Q: The target is an archaeal PIN domain nuclease, with this sequence: MKRKKFGGKRVYLIDTNIFLEVLLGRKNKEECISLFRMIERGEVKAFTTSFVIHSIEVIMDNFKKVNELKIFLEVVTEFKGLEIYSTDIEDEISAIDMMKEGLDFDDALQSYMATKLGAKIVSFDKHFDKVKGLDRVTPKDIVKNSNGL

The starting design is a 65-residue minibinder: MSSKELTEDEESSLAFLEFMRMVAYDRLKESGGSNSRLKRLIKRIKELKEEVEKELEEYEEEEQQ

Co-folded model of the target and the binder:
């Protein structure tokens, strides 16, 4: 499956820092866990990319948390609402055009993929706010809208 | 790494592993309890939690001495 057409339903792309809040126990972990519970139950549909997964692999190895990494990889495939989109070389080439806006490659790829998938990006990184046509939300934004505001 | 930082790191690992266990357990229940991959995964998560718990207990005992 190279592409999917999404019929206007709200779709999210989960950025690396959202996973890391939970994996590394950072200050925003609770709102990230709340979002991930909605995703794992299938109540919220979200993508992440193979690039995000690879980034997590490198980071967890650097933190000497390979055992936790293995558990994460085995369990994340059981999140009913999460699809891991495998980027191809054509996607990565296209992302380079997004770097003209001052984004590094990582953020350019995320911005391109969010645009391609018709998704809002879920990230604490405000530099995505500079990207024309891209909406950034936080886990709290999603959880509040779904749980009666 | 200081003793406080090691404790916080181990506590973060326990919280993460508990979340993973809850997800795996819910999927196992939904499959009728017979999915051997999920059973083994839950066992591995519990084993890793026990290892982290033992490490945390060692830090607490050292702090008391």
């Amino acid at each position: 499956m190279k592409r999917k057409k999404f019929g206007g339903k709200r779709v999210y792309l989960i950025d690396t820092n959202i996973f890391l809040e939970v994996l590394l126990g950072r200050k925003n972990k609770e709102e990230c866990i709340s979002l991930f519970r909605m995703i794992e139950r299938g109540e919220v549909k979200a993508f992440t990319t193979s690039f995000v997964i690879h980034s997590i692999e490198v980071i967890m190895d650097n933190f000497k948390k390979v055992n936790e990494l293995k558990i994460f990889l085995e369990v994340v495939t059981e999140f009913k609402g999460l699809e891991i989109y495998s980027t191809d070389i054509e996607d990565e080439i296209s992302a380079i055009d997004m770097m003209k806006e001052g984004l590094d490659f990582d953020d350019a790829l995320q911005s391109y993929m969010a645009t391609k998938l018709g998704a809002k990006i879920v990230s604490f990184d405000k530099h995505f706010d500079k990207v024309k046509g891209l909406d950034r939300v936080t886990p709290k934004d999603i959880v509040k809208n779904s749980n009666g505001l | 790494m200081s003793s406080k930082e090691l404790t916080e790191d181990e506590e973060s690992s326990l919280a993460f592993l508990e979340f993973m266990r809850m997800v795996a357990y819910d999927r196992l229940k939904e499959s009728g309890g017979s999915n051997s991959r999920l059973k083994r995964l839950i066992k591995r998560i519990k084993e890793l939690k026990e290892e982290v718990e033992k490490e945390l207990e060692e830090y607490e005992e050292e702090e008391q001495q």

Where do they meet?

A: The binder's first helix lays F16, L17, F19, M20 and V23 across a hydrophobic target patch that includes L23, F36, I71, F72, V75 and F79. Its second helix runs alongside target N67 to E78, and salt bridges line the edges. All structures and effects on binding described here come from prediction, not from laboratory measurement.

Q: What does the first step, D9E, F16W and R27K in the binder, do?

A: It is predicted to bind far worse, and no reliable pose emerges. Binder F16 sits against target L23, E68 and F72, where tryptophan may be too bulky. Lysine may also fail to reproduce R27's hydrogen bonds to the target backbone at E40 and E78.

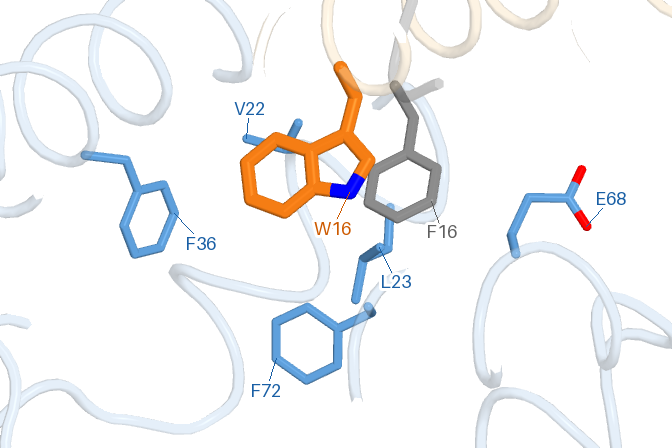
F16W near target L23, E68 and F72, with the old side chain gray, the new one orange and target residues blue. Only one of the repeated predictions is pictured each time, with dashes for its possible hydrogen bonds; the text counts only contacts that most of the models share.

Q: What about L17R, F19I and D26E?

A: This variant underperforms badly in silico, with no dependable placement. Binder L17 covers target I71, while F19 meets target F36, R37 and F79. Adding charge and removing a ring plausibly spoils that hydrophobic face.

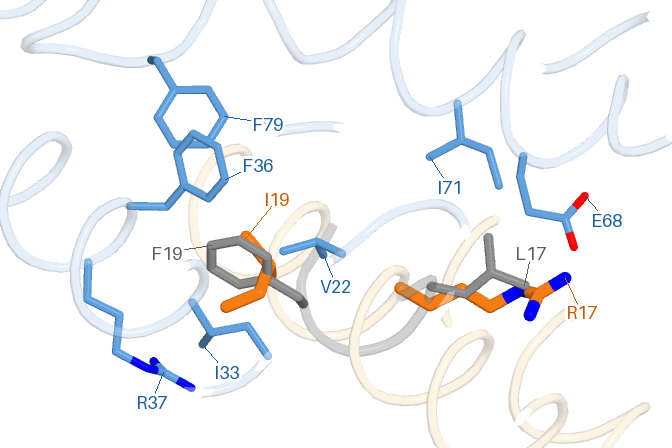
F19I and L17R near target F36, R37, I71 and F79.

Q: And R44E, V52I and E53Q?

A: The result is expected to be a stronger binder and becomes the incumbent, carrying all three forward. Position 44 trades a salt bridge with target E74 for one with K70 and packs against I71, although E74's like charge is close. I52 grazes target E68, and Q53 makes no lasting contact. Binder F16 also gains target V22, and S13 packs against E68. No substitution can take sole credit.

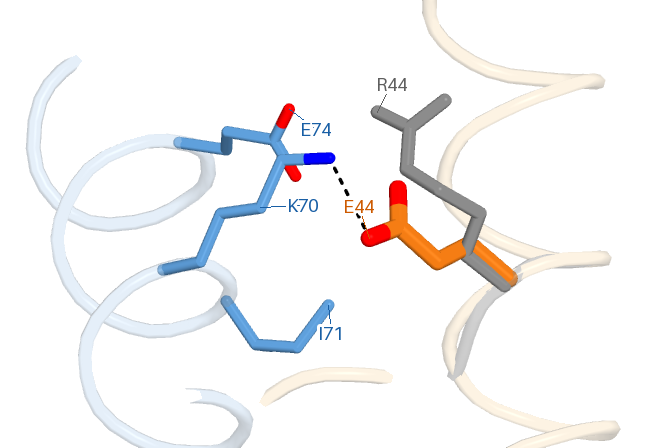
R44E beside target K70, I71 and E74.

Q: How do F16K, R37K and L48R fare?

A: They are predicted to diminish binding sharply. Binder K16 loses target V22 and F72 and brings a positive charge near K65. Binder K37 drops the salt bridge to target E78. R48 gains one with target E68, apparently too little compensation.

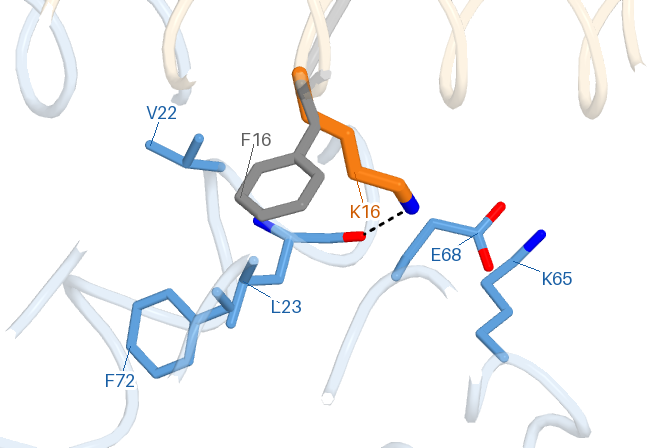
F16K among target V22, L23, K65, E68 and F72.

Q: What happens with F16D, E44S and L48Q?

A: The design is predicted to bind worse than the incumbent. Of the ring's former target partners, binder D16 keeps only L23, and S44 gives up the bridge to K70. Q48 adds packing on target I71, but a short, charged residue at 16 probably leaves hydrophobic surface poorly covered.

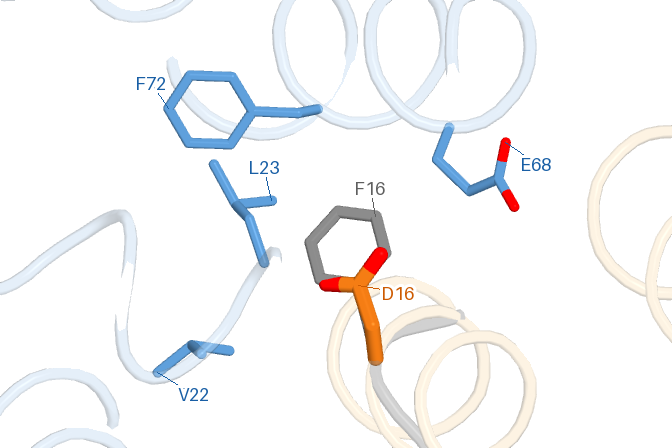
F16D near target V22, L23, E68 and F72.

Q: And F19I, R37D and L38K?

A: Expect a much weaker binder, for which no trustworthy pose is found. Binder F19 rests on target F36 and R37, and binder R37 and L38 both engage target E78. Aspartate would turn that salt bridge into repulsion, though the lost ring may matter too.

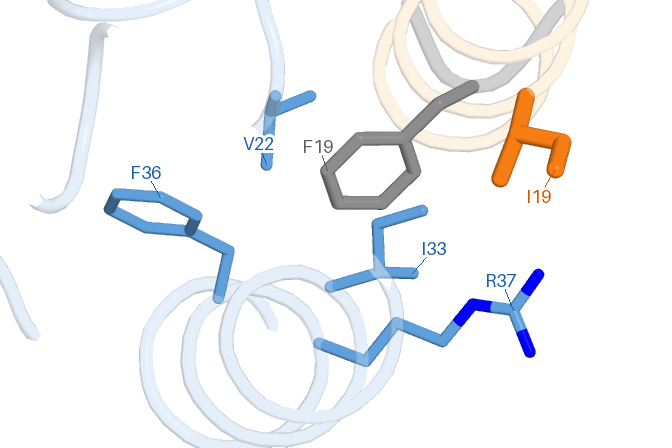
F19I near target V22, I33, F36 and R37.

Q: What comes of F16H, L17E and R37A?

A: In silico the variant underperforms by a wide margin, and its placement is uncertain. Polar side chains replace the binder's hydrophobic cover for target L23, F72 and I71, and alanine cannot form a salt bridge with target E78. Any of these could contribute.

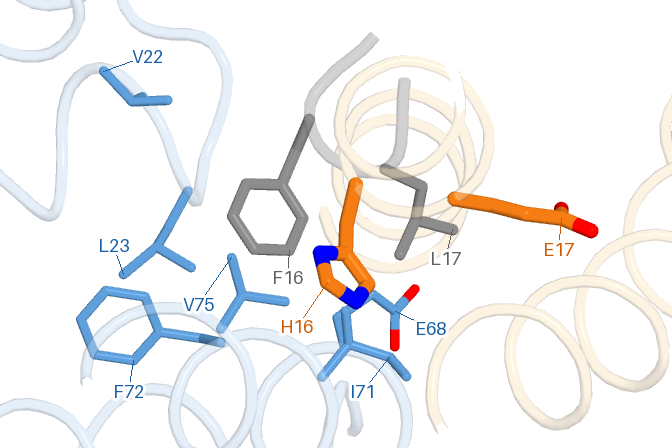
F16H and L17E, laid onto the earlier design's pose, near target L23, I71 and F72.

Q: What about L6K, V23I and E44K?

A: Predicted binding is about unchanged, so the incumbent stays. Binder position 6 has no lasting target contact, and I23 keeps valine's partners, target E40, V75 and F79. K44 bridges to target E74 instead of K70. With opposite charges side by side on the target, either sign seems workable here.

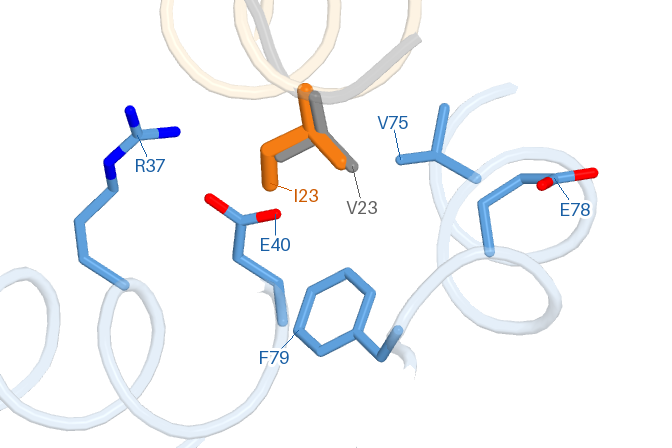
V23I against target E40, V75 and F79.

Q: And S12G, L41V and K49M?

A: They perform about as well as the incumbent in silico and are not kept. Binder position 12 only brushes target G25, and 49 stays clear of the target. V41 loses target V75 but holds E74, suggesting that a smaller branched residue suffices.

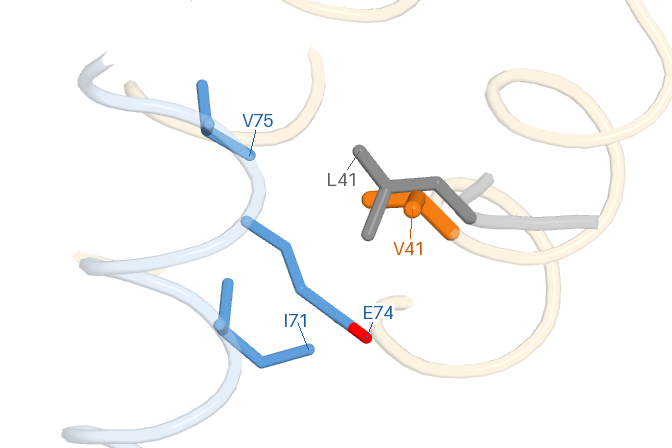
L41V beside target I71, E74 and V75.

Q: How do E30R, L41G and I52V do?

A: The variant is predicted to bind much worse and has no convincing pose. Binder E30 pairs with target K80, which arginine would repel. Glycine removes the side chain that meets target E74 and V75, and may destabilize the binder's second helix.

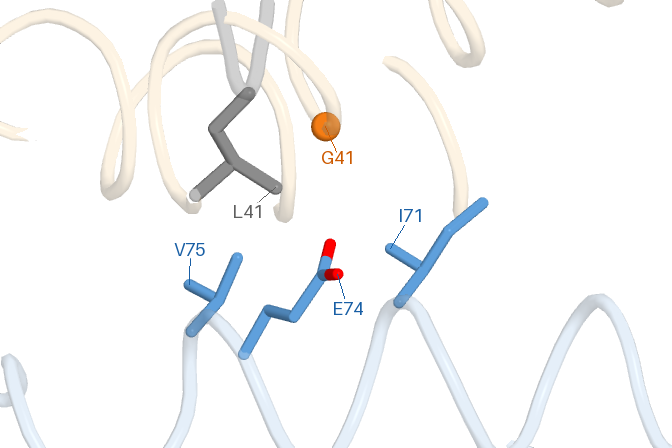
L41G beside target I71, E74 and V75.

Q: What follows from M20L, L41A and I45L?

A: A large drop in binding is predicted. Binder L20 exchanges target I71 for F72, A41 loses V75, and L45 stays on I71. Further along, binder D9 loses its bridge to target K65, and S13 its hydrogen bonds to K65 and E68. Altered central packing may shift the first helix, whose S12 now reaches target K29.

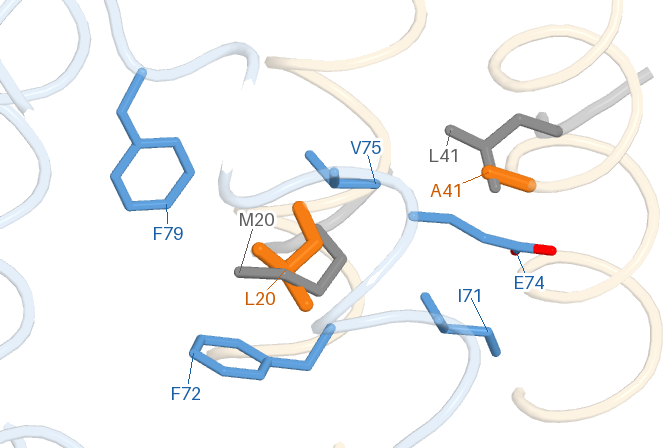
M20L and L41A near target I71, F72, E74, V75 and F79.

Q: And T7I, D9S and L41I?

A: This combination outperforms the incumbent in silico and replaces it, with all three retained. Binder S9 holds target K65 through hydrogen bonds, including the existing backbone one, without the salt bridge. I41 keeps target E74 but loses V75, and I7 has no stable contact. The contacts do not explain the gain.

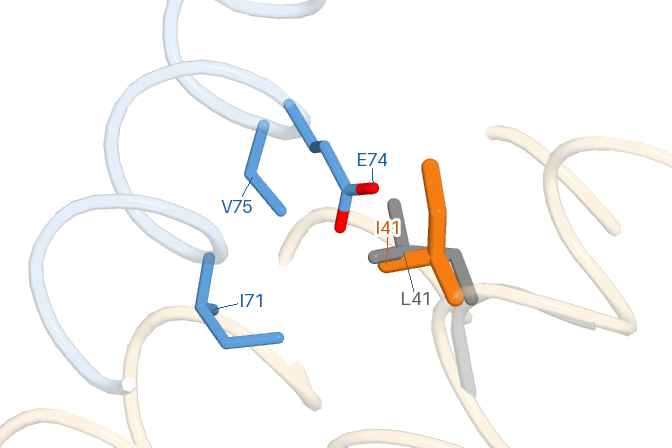
L41I beside target I71, E74 and V75.

Q: What do R27Q, E44T and I45N do?

A: They yield what is expected to be a far weaker binder. Binder Q27 keeps target E78 but loses arginine's salt bridge and backbone hydrogen bond with E40. T44 forfeits the bridge to target K70, and N45 puts a polar amide against I71. These costs probably add up.

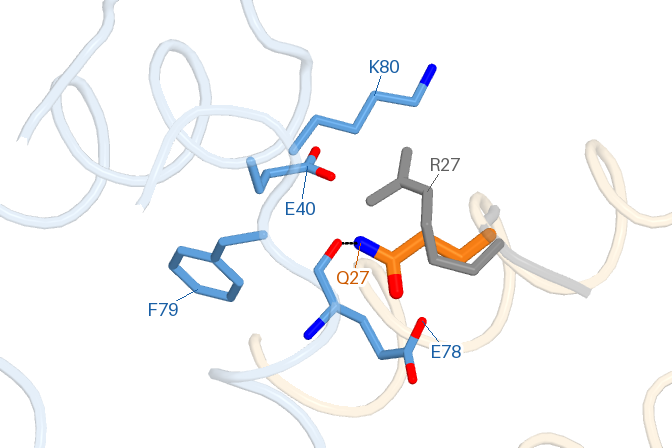
R27Q near target E40, E78, F79 and K80.

Q: What about M22S, V23I and I41L?

A: The prediction shows essentially no change, and the incumbent stands. Binder S22 gains a hydrogen bond to target R37, I23 keeps the same partners, and L41 regains target V75, while M20 loses F79. Added contacts need not improve a design.

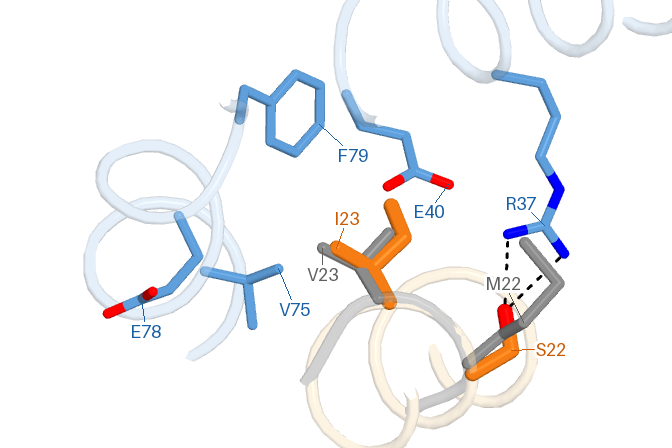
V23I and M22S near target R37, E40, V75 and F79.

Q: And M20Y, E44V and I52N?

A: These are predicted to diminish binding greatly. Binder Y20 keeps target I71, V75 and F79 and adds F72, while V44 swaps the K70 bridge for packing on I71. N52 still just skims target E68. The contacts give no clear cause, though the rigid ring may fit poorly or the lost charge pair may matter.

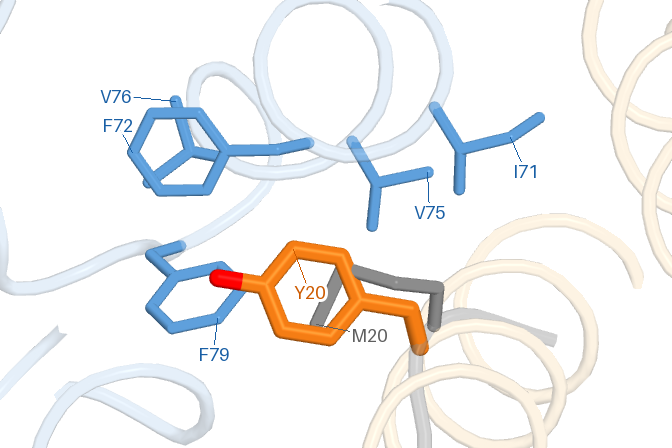
M20Y among target I71, F72, V75 and F79.

Q: How do L17V, F19H and R27N fare?

A: The variant underperforms in silico. Binder V17 no longer reaches target I71. H19 leaves target F36 and R37 for I33 and a hydrogen bond to E40, while N27 bonds to E78 but loses E40. The new polar contacts seem not to repay the lost packing and salt bridge.

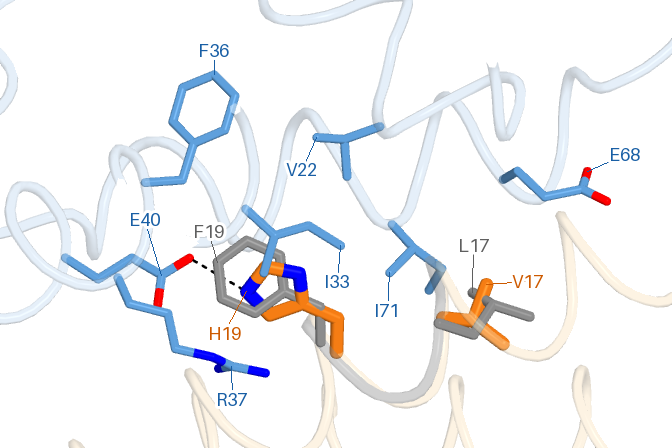
F19H and L17V near target I33, F36, R37, E40 and I71.

Q: Which design is best overall?

A: The one carrying T7I, D9S, L41I, R44E, V52I and E53Q. It is predicted to bind better than the start, with a confidently modelled interface: MSSKELIESEESSLAFLEFMRMVAYDRLKESGGSNSRLKRIIKEIKELKEEIQKELEEYEEEEQQ

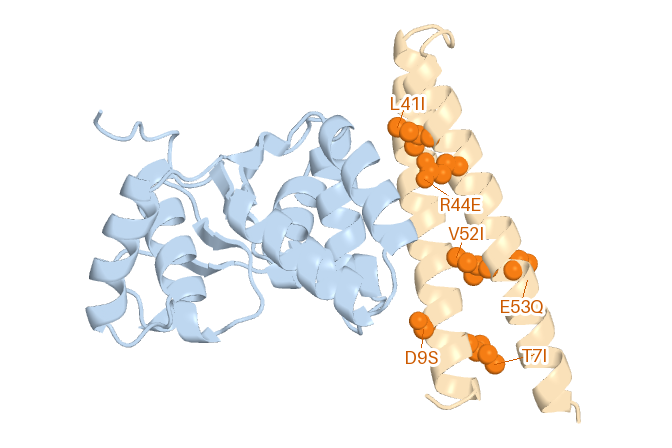
The final complex, with the target pale blue, the binder pale orange and side chains that differ from the start as orange spheres.

Q: What does this target want from a binder?

A: Since substitutions always come in groups, the lessons for single positions are inferences. The predictions favor a hydrophobic face on the first helix: F16 against target V22, L23 and F72, L17 on I71, F19 on F36, and flexible M20 across I71, V75 and F79. Binder position 23 accepts valine or isoleucine. On the second helix, 41 accepts leucine, isoleucine or valine, and I45 adds cover for target I71.

Around that core, they favor binder R27 reaching target E40 and E78, binder R37 paired with target E78, and binder E30 with target K80. Serines at binder 9 and 13 hydrogen-bond to target K65. Position 44 appears to want a long charged side chain that can pair with target K70 or E74.

The predictions discourage polar, charged or resized replacements at binder 16, 17, 19 and 20, glycine or alanine at 41, and giving up the arginines at 27 and 37 or the charge at 44.